# Reading a nanobody interface with toxin HigB-2

The target is toxin HigB-2, from the Stenosarchaea group.

Target sequence: MKLVIEPVPEFEKDITKLSKKYKNLKKDLDTALKVLQVEPTNESRSKRISGLGENVVAPIYKLRKFYSEDFKGKGSSSGFRLIYAFINDKIILIEIYHKNKQEVEDRERIKKYFSSKSNNCLIKK

Starting nanobody, numbered sequentially along the chain: EVQLVESGGGLVQTGDSLRLSCAASGSVTSDNTMAWFRQAPGKQRELVARVAKGDKTTYADFAKVRFTISRDTAKQTVYLQMSSLRPEDTAVYYCAVVKGNHAYWGQGTQVTVSS

The predicted pose of the binder on its target:
Amino acid sequence: MKLVIEPVPEFEKDITKLSKKYKNLKKDLDTALKVLQVEPTNESRSKRISGLGENVVAPIYKLRKFYSEDFKGKGSSSGFRLIYAFINDKIILIEIYHKNKQEVEDRERIKKYFSSKSNNCLIKK
Amino acid sequence: EVQLVESGGGLVQTGDSLRLSCAASGSVTSDNTMAWFRQAPGKQRELVARVAKGDKTTYADFAKVRFTISRDTAKQTVYLQMSSLRPEDTAVYYCAVVKGNHAYWGQGTQVTVSS
Repeated sequence: MKLVIEPVPEFEKDITKLSKKYKNLKKDLDTALKVLQVEPTNESRSKRISGLGENVVAPIYKLRKFYSEDFKGKGSSSGFRLIYAFINDKIILIEIYHKNKQEVEDRERIKKYFSSKSNNCLIKK
Repeated sequence: EVQLVESGGGLVQTGDSLRLSCAASGSVTSDNTMAWFRQAPGKQRELVARVAKGDKTTYADFAKVRFTISRDTAKQTVYLQMSSLRPEDTAVYYCAVVKGNHAYWGQGTQVTVSS
């Protein structure tokens, strides 16, 4: 059994877009992922996303305590939000955004990959 | 910054027990999650057990019956009690802690289980 971290394709596009403005984002993400490998869920850092409907077959989390060098003096309150699934000791990275540009996670992306009714669902029997 | 030192590894025989210790420097408290991971040759590092705030524990399936994680917060130390050891438990065992925005890792202690 192992803890694996894999991004969905749209996550890579999010990183590319945000990295144009936030030069330390990739390094800061690596730091956050190292924490998630040791502590994939912690209510002080991540909140489980509710309201996704009964067909979503994995727990989905929003990491709100995300440290960023590009937001000096903010500590873990940089305003970045990392959306990920944690199931079967695997982390799947779904979305990253900044709260100044987006308030709510992209729920259609979550359903694309985690709804049992989706052709692209990553959770198989 | 936290430094972690693992100890208690060694060469043992199938069926033996072994207790690993990990001492933390710095200001590690019971609010900090500590964990044991292992890495066998040619394999990826995998979770063994985790102790989180409130002494909540999580175990990998292979460890649930045979291994016990515990900690002594006064000594800033986490333990892994391993029993009924098997050759497939042979690995370098690593201690980790989450403090602030970072994870810290020890250098590991080798456990080798012979037939």

All structures and outcomes here are computed rather than measured, with each effect drawn from a comparison of predicted interfaces.

## 1. Position 50

What happens when the starting design, our first baseline, takes R to I at position 50 in CDR2?

Prediction: The variant underperforms in silico by a wide margin. The binder's R50 hydrogen-bonds to the backbone of target V38 and rests against target P40. With isoleucine, no reliable pose emerges, perhaps because its short, nonpolar side chain cannot supply that bond.

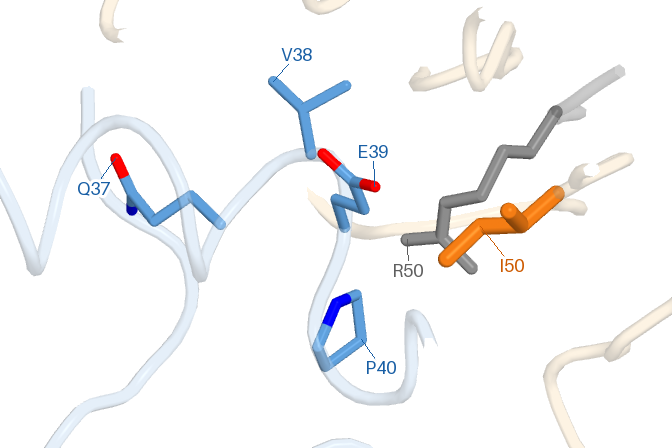
R to I at position 50 near target Q37, V38, E39 and P40, with the old side chain gray, the new one orange and target residues blue. Dashes in these pictures mark polar contacts in a single prediction; some don't hold up in repeat predictions, and the text doesn't count them.

## 2. Position 33

How does T to N at position 33, in CDR1, fare?

Prediction: The calculation disfavors it. Like threonine, asparagine touches and hydrogen-bonds to E39 in a target loop. Binder R50 gains a bond to target Q37's backbone, while framework F37 loses contact with target V38. A polar partner for E39 seems insufficient, and shape may matter too.

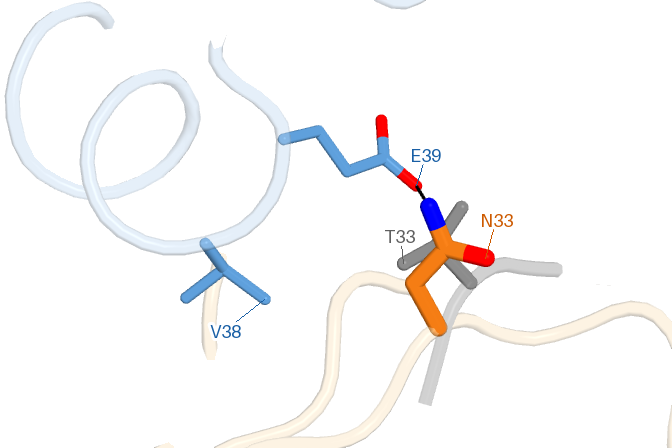
T to N at position 33, with target V38 and E39.

## 3. Positions 34 and 102

What about M to R at position 34, in CDR1, with H to F at position 102, in CDR3?

Prediction: The pair outperforms the baseline in silico and replaces it. Neither residue at 34 touches the target steadily. Where histidine meets only the target's helical T31, phenylalanine also reaches its loop residue Y67, a plausible partner for a nonpolar ring. Binder R50 shifts from target P40 to E39. Neither swap is tested alone, so the credit stays shared.

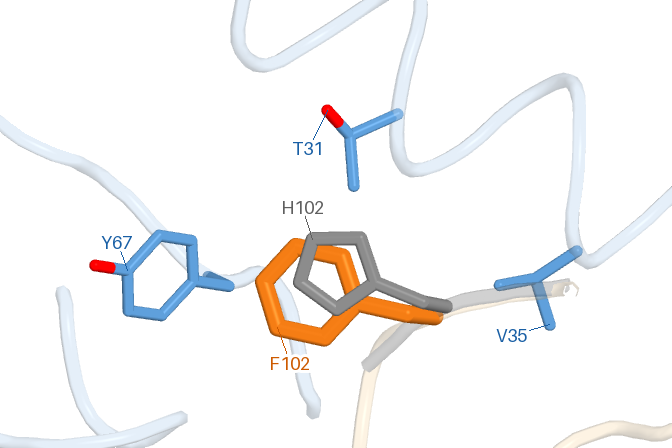
H to F at position 102, with target T31, V35 and Y67.

## 4. Positions 101 and 102

How does CDR3 take N to V at position 101 and F to T at position 102?

Prediction: This combination underperforms in silico. Valine keeps asparagine's contact with target Y67 and adds K65 and S76. Threonine, however, gives up target T31 and Y67 and only grazes V35. Losing the ring may outweigh the gains next door.

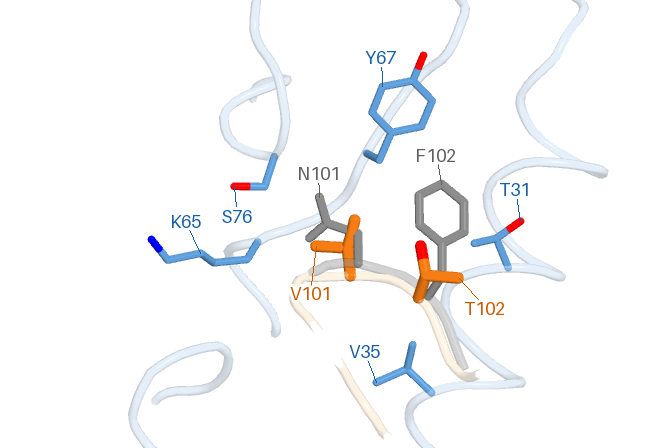
N to V at position 101 and F to T at position 102, with target T31, V35, K65, Y67 and S76.

## 5. Positions 33 and 100

What follows from T to N at position 33 together with G to Q at position 100, in CDR3?

Prediction: The calculation strongly disfavors the pair. In the baseline, T33 bonds to target E39 and G100 has no steady contact; the variant finds no dependable pose. Asparagine alone cost less in step 2, so glutamine may add strain, although that step used an earlier baseline.

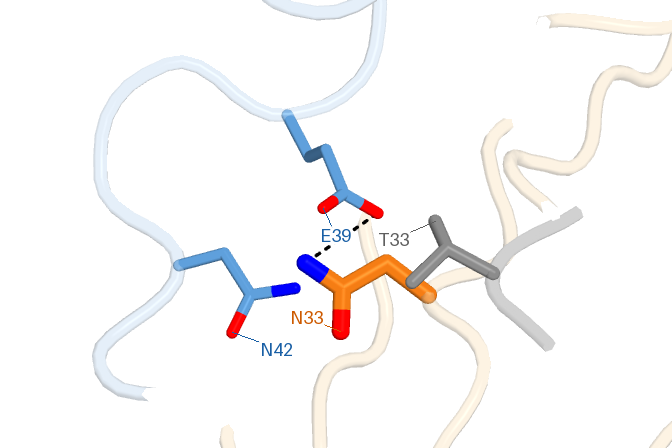
T to N at position 33, with target E39 and N42.

## 6. Positions 100 and 102

And G to A at position 100 with F to I at position 102?

Prediction: The result is about level in silico, and the baseline stays. Alanine, like glycine, makes no steady contact. Isoleucine keeps target Y67 but loses T31, while binder N101 picks up target K65. In this pairing, a ring at 102 appears dispensable.

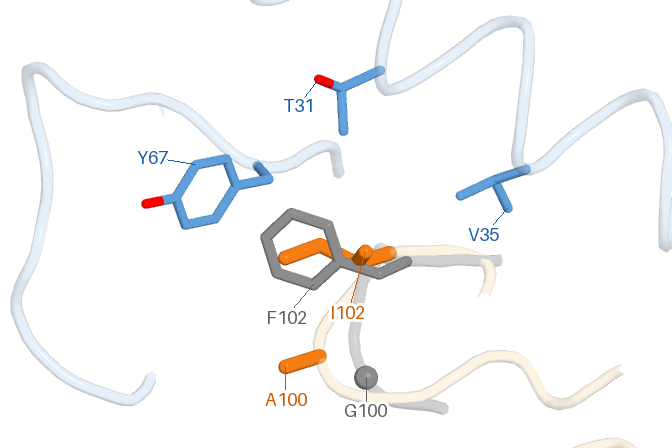
G to A at position 100 and F to I at position 102, with target T31, V35 and Y67.

## 7. Position 102

What does an added hydroxyl do, in F to Y at position 102?

Prediction: The calculation has no real preference, so phenylalanine remains. Tyrosine keeps target T31, loses Y67 and shows no new hydrogen bond. The similar ring may fill the space about equally well.

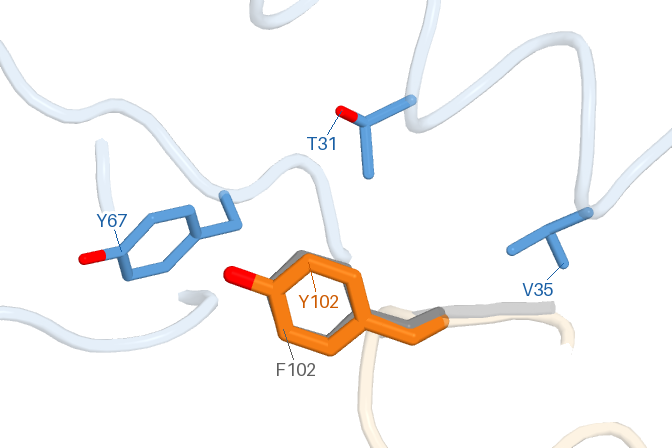
F to Y at position 102, with target T31, V35 and Y67.

## 8. Position 50

How does R to K at position 50, which keeps the positive charge, compare?

Prediction: Lysine underperforms in silico. It preserves the bond to target V38's backbone but loses arginine's contact with E39. Binder A96 also loses target V38, while N101 gains target S76. Arginine's broad, flat tip probably supplies packing that lysine cannot.

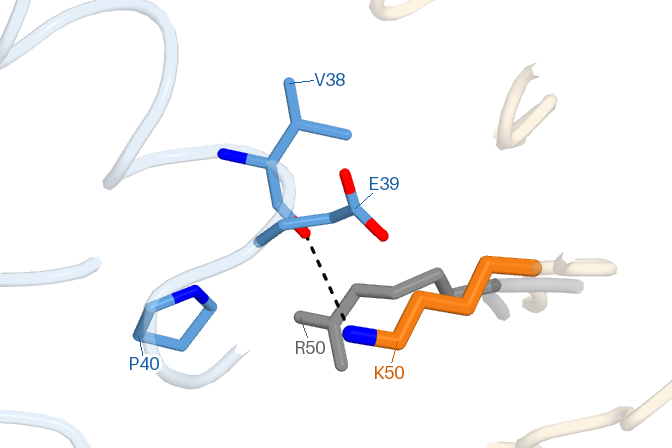
R to K at position 50, with target V38, E39 and P40.

## 9. Position 33

What comes of T to R at position 33, facing the target's acidic E39?

Prediction: It is heavily disfavored by the calculation. Threonine's hydrogen bond and packing with E39 give way to an uncertain pose. Opposite charges attract, but arginine may simply be too long for this spot.

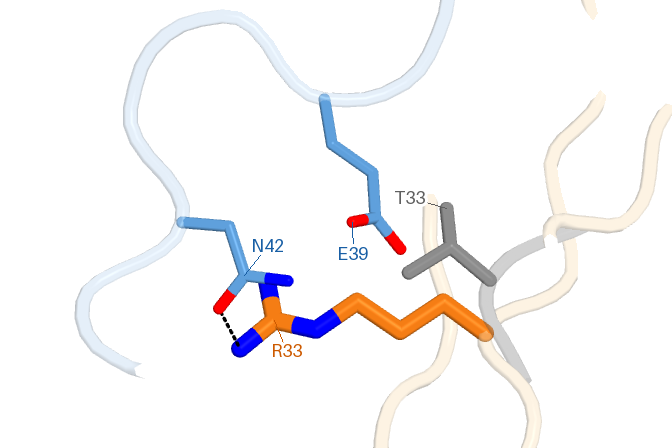
T to R at position 33, with target E39 and N42.

## 10. Positions 33 and 102

How about T to V at position 33 with F to S at position 102?

Prediction: The pair underperforms badly in silico, and no trustworthy pose is found. Valine lacks the hydroxyl that bonds to target E39, and serine lacks the ring that meets target T31 and Y67. Either change, or both, could be responsible.

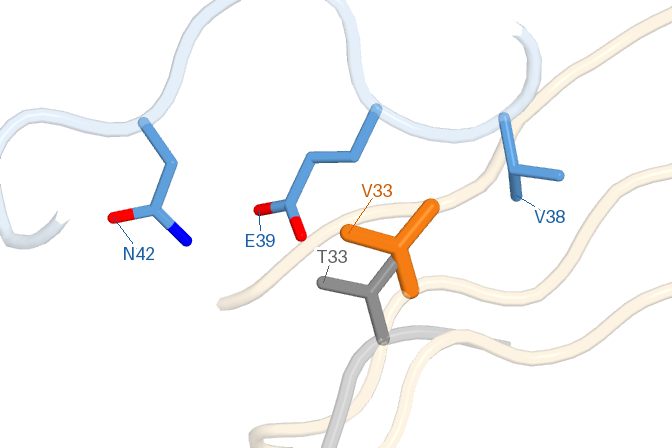
T to V at position 33, with target V38, E39 and N42.

## 11. Position 101

What does N to Y at position 101 do?

Prediction: The calculation favors it, and it becomes the baseline. Asparagine touches only target Y67, whereas tyrosine lies against K65, F66 and Y67. A broad ring likely suits this loop, with its aromatic residues and the hydrocarbon stem of a lysine.

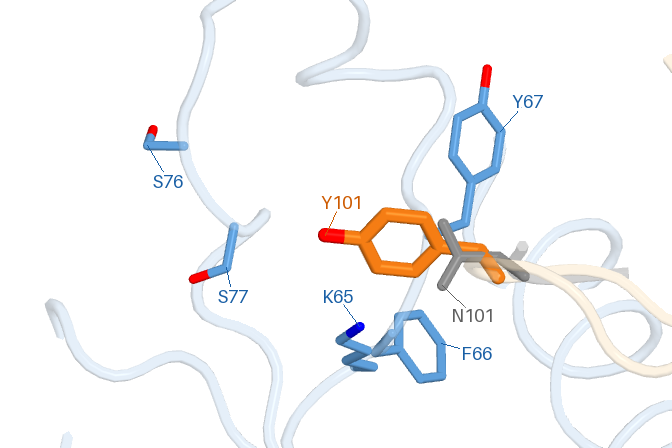
N to Y at position 101, with target K65, F66, Y67, S76 and S77.

## 12. Positions 33 and 101

What if two hydroxyls go, through T to A at position 33 and Y to F at position 101?

Prediction: In silico, the variant underperforms. Phenylalanine keeps tyrosine's contacts with target K65, F66 and Y67. Alanine still touches target E39 but cannot hydrogen-bond to it, and binder R50 loses its E39 contact. That points toward position 33, without isolating it.

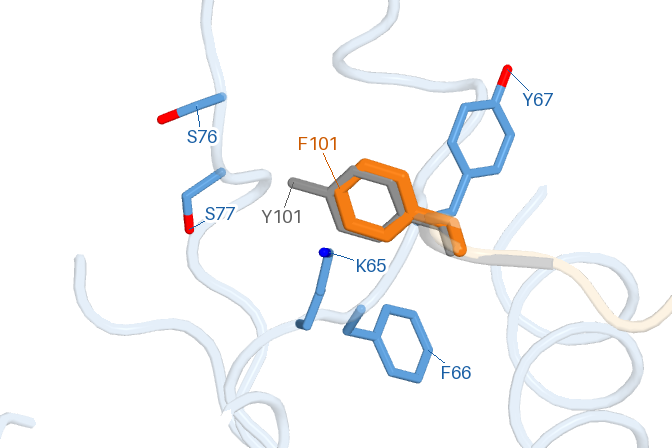
Y to F at position 101, with target K65, F66, Y67, S76 and S77.

## 13. Positions 33 and 102

Where does T to A at position 33 lead alongside F to G at position 102?

Prediction: This pair is sharply disfavored by the calculation. Target E39 again loses its bond to position 33 and its contact with binder R50. Glycine abandons target T31 and Y67, scarcely reaching V35, and binder Y101 loses target K65 and F66. The steeper drop than in step 12 suggests that F102 helps position its neighbor.

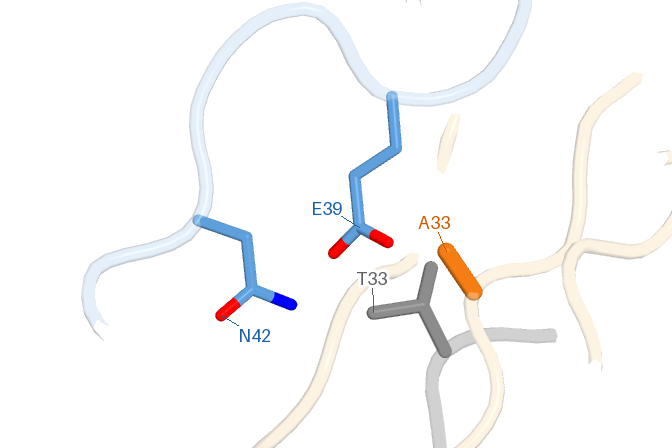
T to A at position 33, with target E39 and N42.

## 14. Position 102

How does a negative charge fare, with F to D at position 102?

Prediction: The calculation disfavors the swap. Aspartate keeps target T31 and forms a salt bridge with K34, but loses Y67. Binder A103 gains target K34, while Y101 trades target K65 and F66 for G75. The salt bridge apparently does not repay the lost aromatic packing.

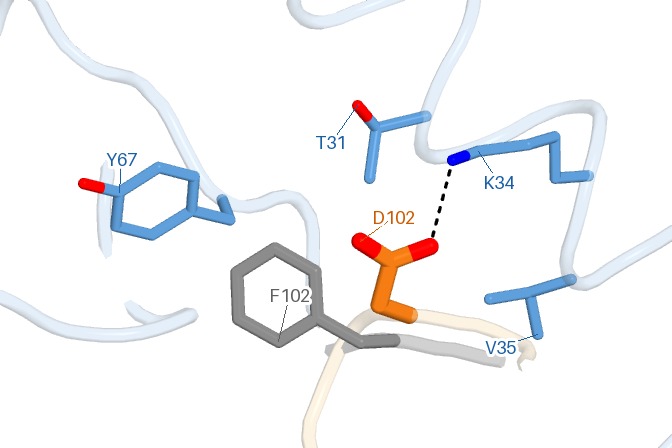
F to D at position 102, with target T31, K34, V35 and Y67.

## 15. Position 96

How much does a methyl group matter, in A to G at position 96 at the base of CDR3?

Prediction: Glycine underperforms greatly in silico. Alanine sits against the target's helical V38, which glycine hardly reaches. Binder R50 moves from target E39 to P40, A103 gains target K34, and G100's backbone bonds to target R45. These gains seem not to offset a gap beside V38 or a looser backbone.

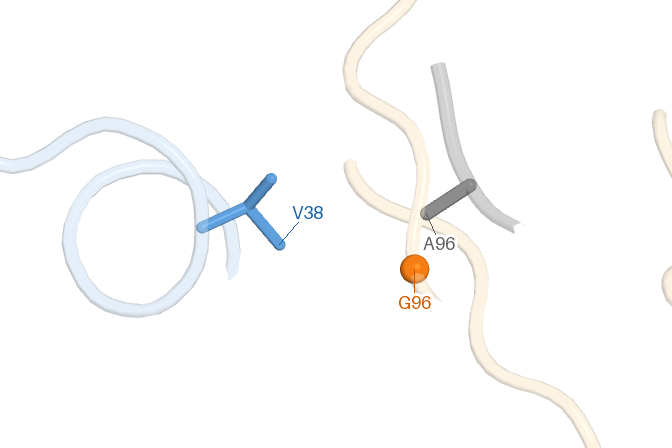
A to G at position 96, with target V38.

## 16. Position 98

What is the effect of V to F at position 98, also in CDR3?

Prediction: The calculation disfavors it by a large margin. Valine nestles against target V38, but with phenylalanine there is no credible pose. The ring probably needs more room than this spot offers.

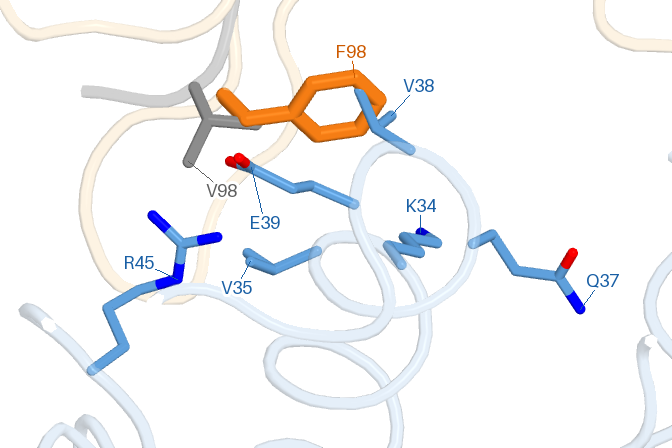
V to F at position 98, with the variant laid onto the earlier design's pose beside target K34, V35, Q37, V38, E39 and R45.

## 17. Position 102

What happens with F to L at position 102?

Prediction: Leucine underperforms severely in silico. It loses target Y67 and only brushes T31 and V35, so hydrophobicity alone seems insufficient. The contacts do not fully explain why it fares worse than aspartate, or so differently from isoleucine in step 6.

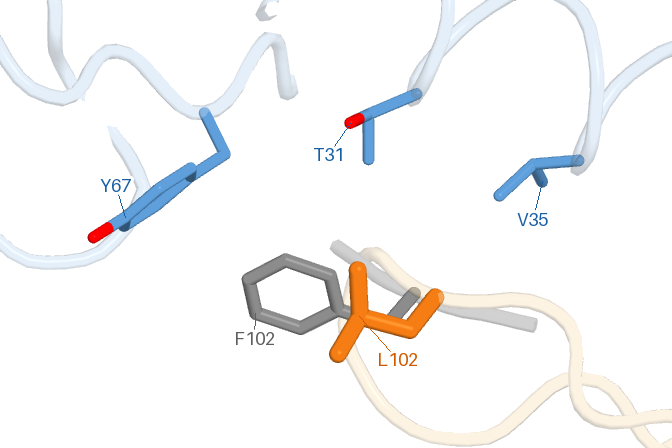
F to L at position 102, with target T31, V35 and Y67.

## What this target wants

The best design comes from step 11 and carries M to R at position 34, N to Y at position 101 and H to F at position 102. It far outperforms the start in silico, though its predicted interface is only moderately confident.

Final sequence: EVQLVESGGGLVQTGDSLRLSCAASGSVTSDNTRAWFRQAPGKQRELVARVAKGDKTTYADFAKVRFTISRDTAKQTVYLQMSSLRPEDTAVYYCAVVKGYFAYWGQGTQVTVSS

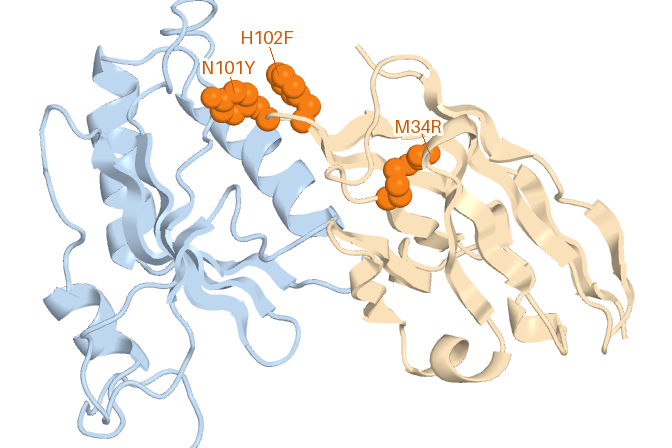
The final complex, with the target pale blue, the binder pale orange and side chains that differ from the start as orange spheres.

The predictions favor a close nonpolar fit around target V38, made by binder F37, A96, V98 and W105, with A103 against target V35. Beside this patch, they favor threonine at 33, hydrogen-bonded to target E39, and arginine at 50, bonded to target V38's backbone and touching E39.

In CDR3, they favor tyrosine at 101 along target K65, F66 and Y67, and a ring at 102, where phenylalanine spans target T31 and Y67 and tyrosine does about as well. Isoleucine there holds level in its one test, paired with alanine at 100. The contribution of binder R34 is unresolved.

The predictions argue against replacing binder T33 or R50, even with similar residues, and against glycine at 96 or a bulky ring at 98. At 102 they disfavor leucine and aspartate, and every combination with a small residue there also underperforms.